# Mutating an antibody Fv against a cystatin-A-like protein

The target is a cystatin-A-like protein from the fish group Ovalentaria. The binder, an antibody Fv, sits on a site made of strands, nearby loops and part of a helix. All structures and binding outcomes here are computed predictions, and none has been measured.

Target sequence: MTDFCHEGWSETEPATEEIQRICDEVKGQVEERTNTKYGIFRALQYRSQVVEGMNYLIKIHAGGFIYLHVMVFEAYGGKLSVIGVEEGHTKEDPLVPF

Starting Fv: VH: EVQLVESGGGLVQPKGSLKLSCAASGFTFSEKMMNWVRQAPGKGLEWVARILSKAIDYVTYYADSVKDRFTISRDDSQSMLYLQMNNLKTEDTAMYYCVRGNGDYWGQGTSVTVSS VL: DIQMTQSPASLSASVGETVTITCRASGNIHNVLAWFQQKQGKSPQLLVYNAKKLADGVPSRFSGSGSGTQYSLKINSLQPEDFGSYYCQHYRGAQLTFGGGTKLEIK

Folding the sequences together gives this model.
Amino acid sequence: MTDFCHEGWSETEPATEEIQRICDEVKGQVEERTNTKYGIFRALQYRSQVVEGMNYLIKIHAGGFIYLHVMVFEAYGGKLSVIGVEEGHTKEDPLVPF
Amino acid sequence: EVQLVESGGGLVQPKGSLKLSCAASGFTFSEKMMNWVRQAPGKGLEWVARILSKAIDYVTYYADSVKDRFTISRDDSQSMLYLQMNNLKTEDTAMYYCVRGNGDYWGQGTSVTVSS
Amino acid sequence: DIQMTQSPASLSASVGETVTITCRASGNIHNVLAWFQQKQGKSPQLLVYNAKKLADGVPSRFSGSGSGTQYSLKINSLQPEDFGSYYCQHYRGAQLTFGGGTKLEIK
Repeated sequence: MTDFCHEGWSETEPATEEIQRICDEVKGQVEERTNTKYGIFRALQYRSQVVEGMNYLIKIHAGGFIYLHVMVFEAYGGKLSVIGVEEGHTKEDPLVPF
Repeated sequence: EVQLVESGGGLVQPKGSLKLSCAASGFTFSEKMMNWVRQAPGKGLEWVARILSKAIDYVTYYADSVKDRFTISRDDSQSMLYLQMNNLKTEDTAMYYCVRGNGDYWGQGTSVTVSS
Repeated sequence: DIQMTQSPASLSASVGETVTITCRASGNIHNVLAWFQQKQGKSPQLLVYNAKKLADGVPSRFSGSGSGTQYSLKINSLQPEDFGSYYCQHYRGAQLTFGGGTKLEIK
């Protein structure tokens, strides 16, 4: 839920160094959810949403043809939690909030 | 139509106390985080406190300048936001605004003057 | 917390001129930035959110721009009703953080 009347999900943007750091920090949570260890875990694109905190929806290349869409919540204070993972995506699949 | 109406301002001596109120209407109050923002005469805007929505258990945050002296609270059944101000100082003199969310709606303000 | 530095503090301009107000954040705010107008004796009103999106009812002569740590509000073809104070605000995080304000006066 947004706190501006027109606040919603941003357009898709290229990943930044900060988005990569978020991915690196939550990698363990993603691996636990998917029961898979990833050697490559590279953020490609993301969308963001202002809530009571921040949501990030991130497209991650996890090696080979493996692409994940990962939803991350950033609480005030900076604590990061994975709140959803979608496996089985392609590089070209759009980031759609779930 | 969203409305925010502040009340409870006035003249108070240093070290005194005052409780501000904000009556909200025109939206589902329990779903919105709420703030107090103040503006000293002739000065800029300063955020004072925030209280999150019911969904996040009404967690509160305060500016360092008011921490431990001010308490923000809300009553969702009455659609009311409050600011309890204790141990008031002259630098707390300001117009106090009730502010929804990240600033999409502002009340008209209530004036607080802290003076001997 | 990420601080906002707004410039200039005051600005004089004539009706019909174009002005630009700038805000710099001390850290990346991901376009989570709003601009507010405050007319004398009134409450602030939202002009721009998400750095570039106009709030409902705001004339198209207002525009926001920027990314990362640098943001600007541009007012084309100033009208008499545009004079007043302007504030940037980021809303990344728990608090609302305002710039110092810009007083726009008629020349």

Numbering runs sequentially along each chain. Binder residues are marked VH or VL, and unmarked ones belong to the target. At the start, VH gathers around E52, VL covers V50 and M54 and reaches E18 and E74, and both chains touch F4 and Y76. Each variant is compared with the parent sequence, the best design up to that point.

1. VH L52, in CDR-H2, rests against E52 and Y76, so what does VH L52→Y do? Predicted binding is far weaker, and the variant cannot be reliably placed on the target. The larger ring may not fit between these loop residues.

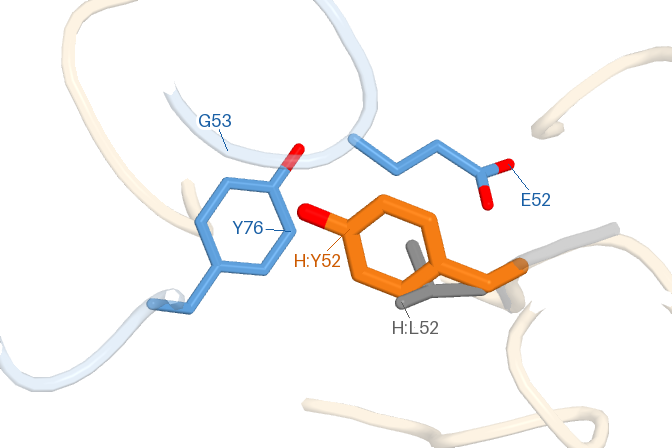
VH L52→Y laid onto the parent's pose, with the old side chain gray, the new one orange, and target E52, G53 and Y76 blue. Only one of the repeated predictions is pictured each time, with dashes for its possible hydrogen bonds; the discussion ignores those that don't recur across predictions.

2. How does VL V32→Y fare in CDR-L1, where valine lies against V50 and M54? Predicted binding is about the same. Tyrosine keeps both partners and VH M33 gains a backbone hydrogen bond to E52, but with no clear benefit, valine stays.

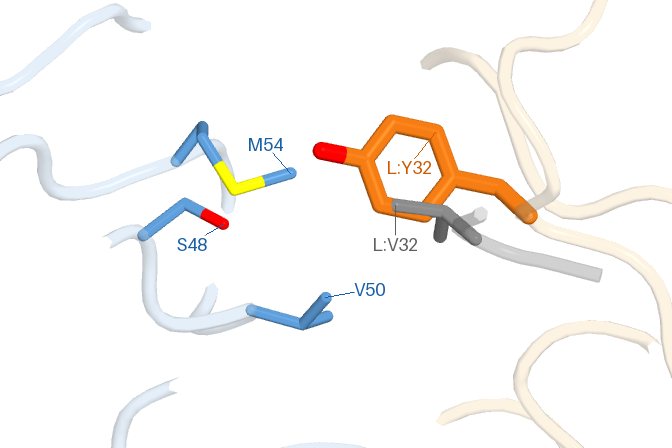
VL V32→Y with target S48, V50 and M54.

3. VL D56, in CDR-L2, has no lasting contact with the target, so what comes of removing its charge with VL D56→N? Predicted binding is essentially unchanged. Asparagine finds no partner either, which probably explains why.

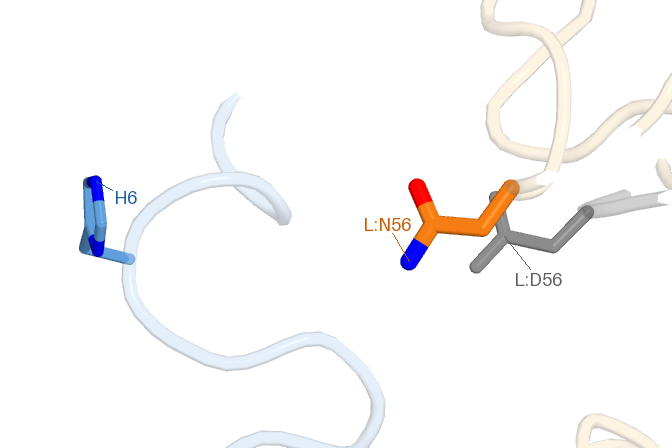
VL D56→N with target H6.

4. What about VL R92→P in CDR-L3, where arginine forms salt bridges with E18 and E74? This mutation is predicted to destabilize the complex severely, and no trustworthy pose emerges. Proline cannot pair with either acid and may also distort the loop.

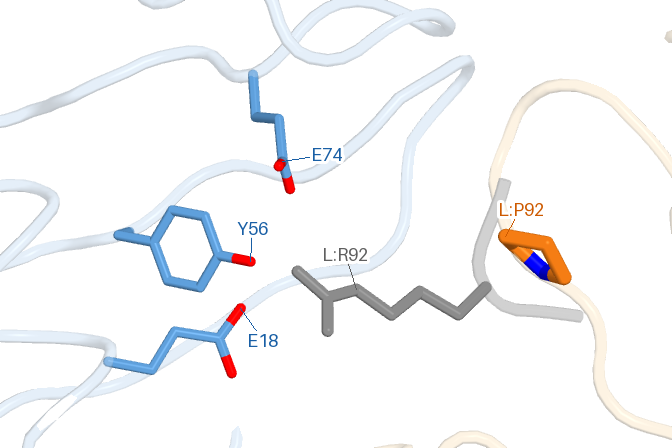
VL R92→P laid onto the parent's pose, with target E18, Y56 and E74.

5. Framework residue VL Y49 leans on F4, so what happens when VL Y49→F removes its hydroxyl? Predicted binding holds level. Phenylalanine still meets F4, suggesting that the hydroxyl adds little.

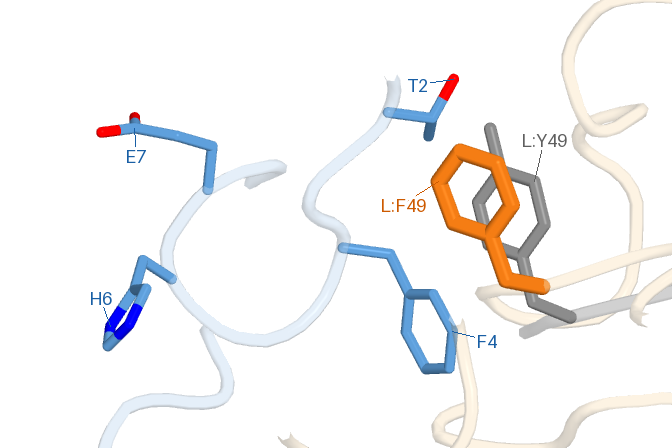
VL Y49→F with target T2, F4, H6 and E7.

6. What does VH M33→I do in CDR-H1, where methionine lies against E52? The variant is a poorer predicted binder, and its placement is uncertain. Isoleucine branches close to the backbone and may fit less easily than flexible methionine.

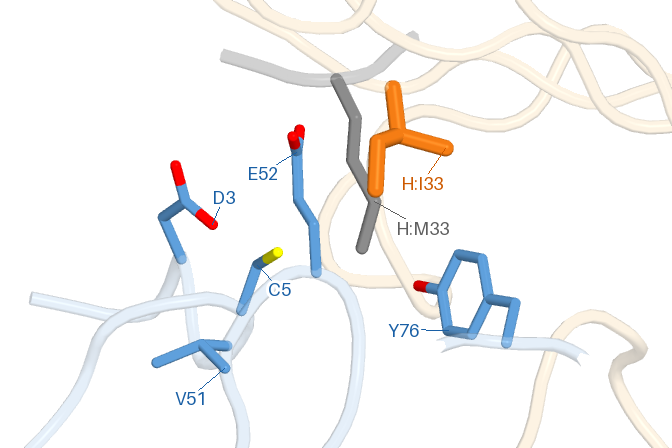
VH M33→I with target residues including V51, E52 and Y76.

7. What if VL Y49→D replaces the ring touching F4 with a short acid? Predicted binding barely changes. Aspartate makes no stable contact, the pose shifts, and VH N102, VH D104 and VL L46 also let go of F4. This edge of the interface seems to be adaptable.

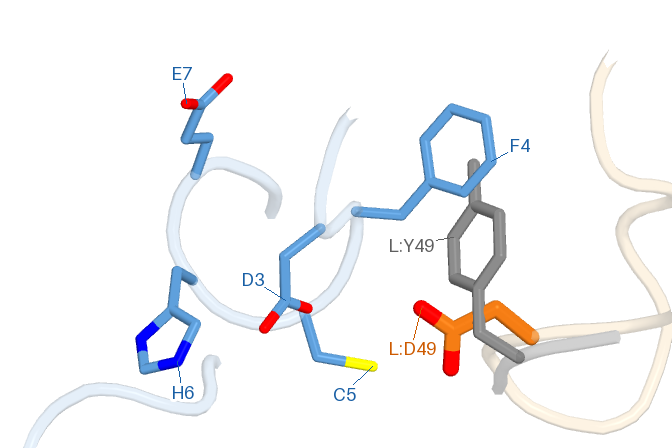
VL Y49→D with target D3 through E7.

8. VH N102, in CDR-H3, also touches F4, so how does VH N102→H compare? Predicted binding is stronger, and this variant becomes the parent sequence. Histidine keeps F4, adds contact with V50 and hydrogen-bonds to the backbone of V51. Its polar ring probably fills the space better than the smaller amide.

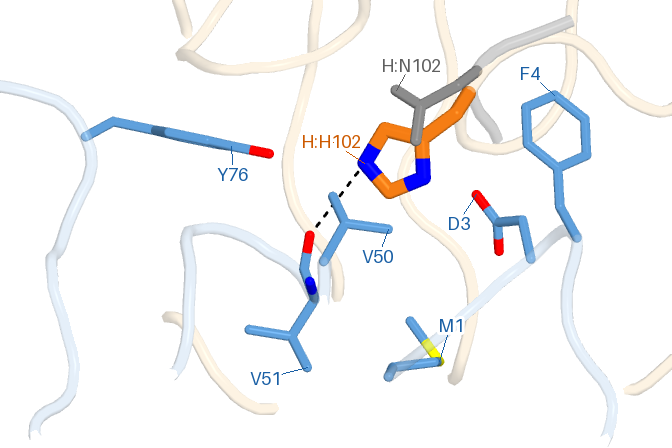
VH N102→H with target residues including F4, V50 and V51.

9. VH D104, in CDR-H3, now touches F4 and the similarly charged D3, so what does VH D104→S do? Predicted binding is about the same. Serine keeps only F4, and any relief from repulsion may be offset by the lost packing.

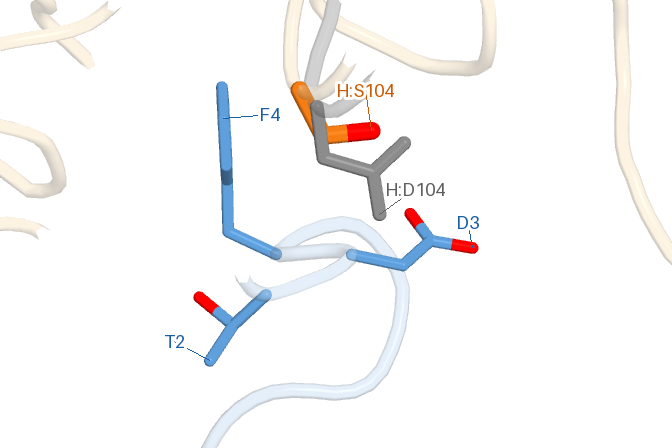
VH D104→S with target T2, D3 and F4.

10. How does VL Y49→V fare, with a small hydrophobic group replacing the ring against F4? Predicted binding shows no clear change. Valine meets C5 and H6, VH H102 and VL Y91 trade F4 for H6, and VH D104 loses F4. The target's N-terminal segment can apparently settle in several comparable ways.

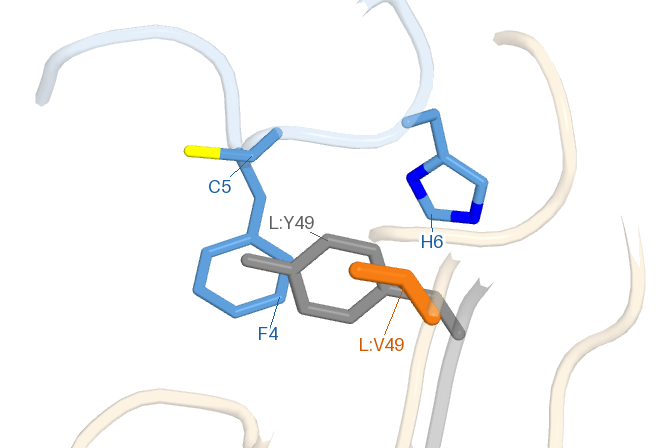
VL Y49→V with target F4, C5 and H6.

11. In CDR-H2, VH I56 rests on E52, so what follows from VH I56→M? The mutation is expected to enhance affinity and joins the parent sequence. Methionine has the same partner, E52, so the contacts do not explain the gain.

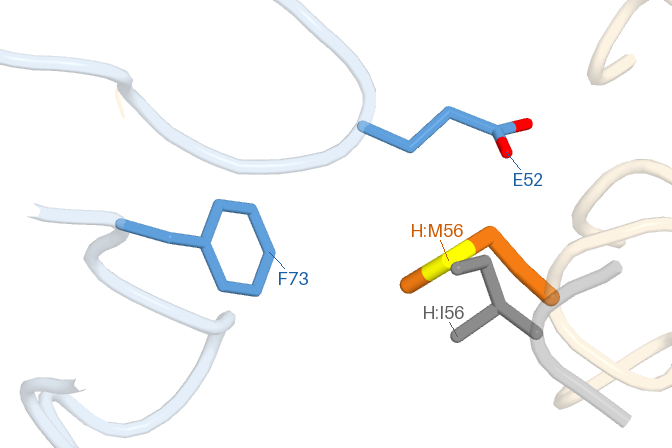
VH I56→M with target E52 and F73.

12. What does VH E31→Q do at a CDR-H1 position with no regular target partner? Predicted binding is effectively unchanged. Glutamine also stays clear of the target, so this charge seems unimportant.

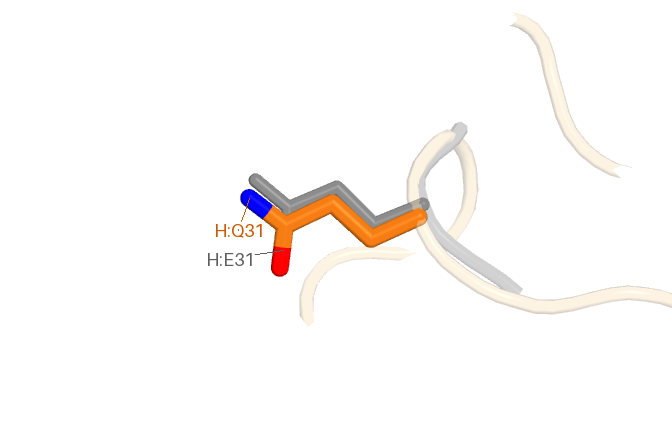
VH E31→Q, with no target residue close enough to draw.

13. With valine still against V50 and M54, how does VL V32→Y fare in the current parent sequence? Predicted binding is reduced. Tyrosine keeps both contacts and hydrogen-bonds to the side chain and backbone of S48, while VH M56 reaches F73 and VL Y49 hydrogen-bonds to E7. However, VL H30 loses its E18 hydrogen bond and Y46 packing, and VL R92 loses its E74 salt bridge. These losses probably outweigh the gains, making a previously neutral mutation costly in this background.

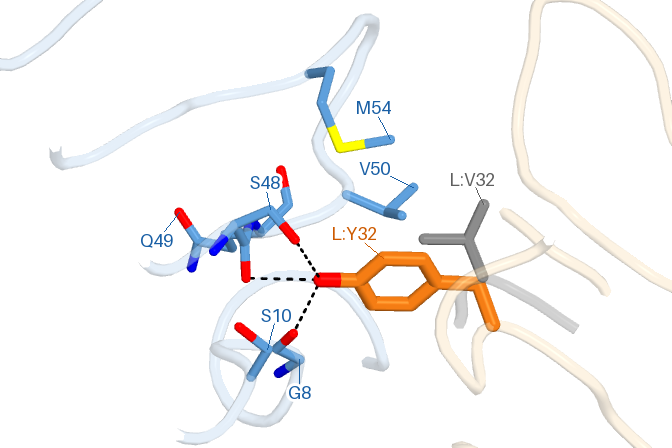
VL V32→Y with target residues including S48, V50 and M54.

14. VL H30, in CDR-L1, hydrogen-bonds to E18 and Y46 and lies against Y46, M54 and Y56, so what does VL H30→L do? The variant is a better predicted binder and becomes the parent sequence. Leucine nestles among E18 and I19 on the helix and the strand residues Y46 and Y56. VL R92 adds packing against E18, while VH H102 loses its bond to V51. This largely hydrophobic patch seems to reward a nonpolar fit more than hydrogen bonds.

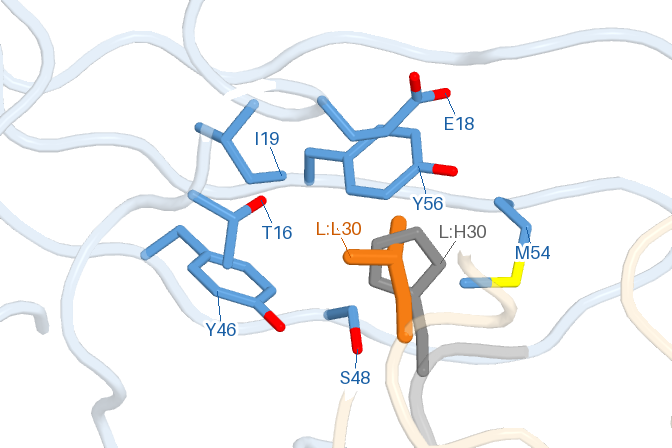
VL H30→L with target residues including E18, I19, Y46 and Y56.

15. What if VL Y49→N swaps the ring beside F4 for a small amide? Predicted binding stays much the same. Asparagine has no persistent partner and VL L46 loses F4, suggesting that these contacts contribute little.

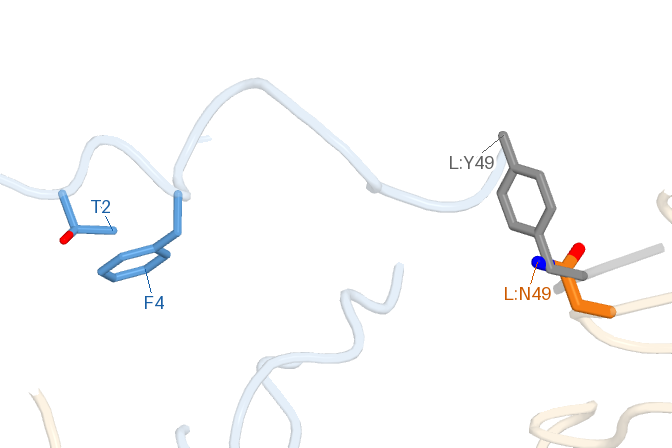
VL Y49→N with target T2 and F4.

16. VH D104 still sits near the negative charge of D3, so how does VH D104→S fare now? Predicted binding is again about unchanged. Serine only grazes T2 and D3, and VH H102 loses V50. The repulsion may be mild at this seemingly mobile edge.

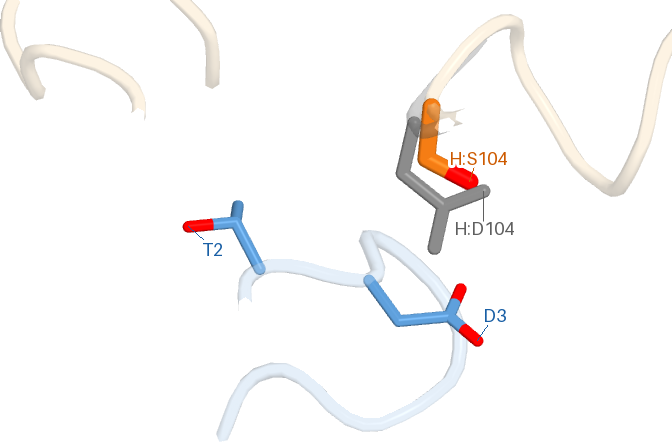
VH D104→S with target T2 and D3.

17. What does VL L30→K do where leucine touches E18, I19, Y46 and Y56? It is expected to reduce affinity. Lysine forms a salt bridge with E18 but gives up leucine's packing. VL V32 loses M54, and VL R92 loses its E18 packing and Y56 hydrogen bond, although VH M56 gains F73 and VH H102 regains its V51 bond. The charge pair probably cannot repay the lost hydrophobic fit.

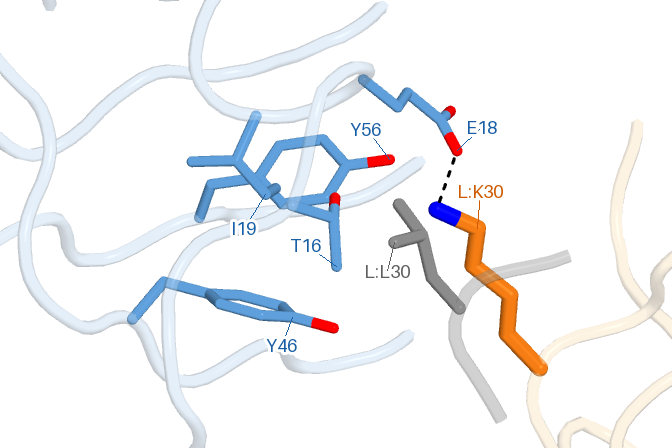
VL L30→K with target residues including E18, I19, Y46 and Y56.

18. VH Y105, in CDR-H3, makes no consistent target contact, so what does VH Y105→R bring? Predicted binding hardly moves. Arginine merely brushes M1 and T2, probably too lightly to matter.

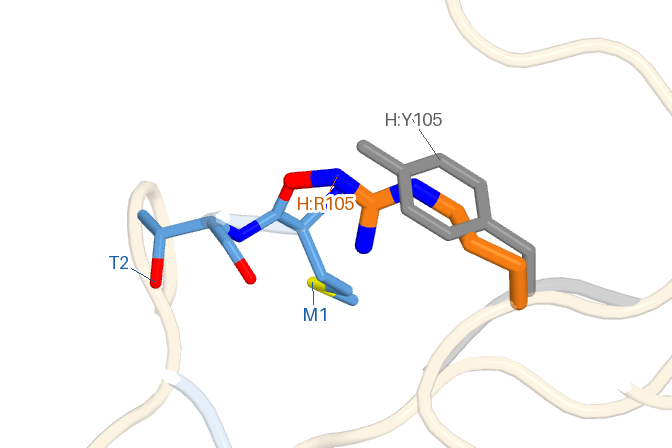
VH Y105→R with target M1 and T2.

The best design carries VH N102→H, VH I56→M and VL H30→L. Its predicted binding is far stronger than that of the starting Fv, and its interface is modelled with confidence.

Final Fv: VH: EVQLVESGGGLVQPKGSLKLSCAASGFTFSEKMMNWVRQAPGKGLEWVARILSKAMDYVTYYADSVKDRFTISRDDSQSMLYLQMNNLKTEDTAMYYCVRGHGDYWGQGTSVTVSS VL: DIQMTQSPASLSASVGETVTITCRASGNILNVLAWFQQKQGKSPQLLVYNAKKLADGVPSRFSGSGSGTQYSLKINSLQPEDFGSYYCQHYRGAQLTFGGGTKLEIK

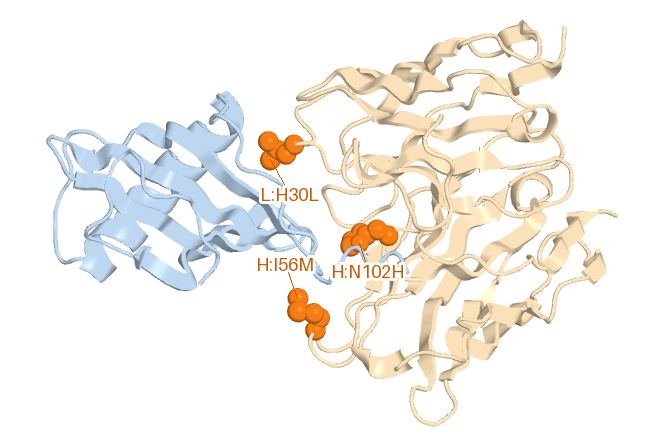
The final complex, with the target pale blue, the binder pale orange and the mutated side chains as orange spheres.

Against this target, the predictions favor a nonpolar side chain at VL 30, facing I19, Y46 and Y56, where leucine outdoes histidine and lysine. They also favor histidine at VH 102, against F4 and V50, and arginine at VL 92, pairing with E18 and E74. Around E52, they prefer flexible methionine to isoleucine at both VH 33 and VH 56, with leucine at VH 52. Hydrogen bonds from VH S53 to E52 and from VH R50 to Y76 are present in both the starting and final models, though no variant tests them.

The predictions argue against tyrosine at VH 52, proline at VL 92, and tyrosine at VL 32, which is neutral at best. VL 49 tolerates varied side chains, and the charge changes tried at VL 56, VH 31, VH 104 and VH 105 make little difference. The predicted gains all come from refining positions that already touch the target.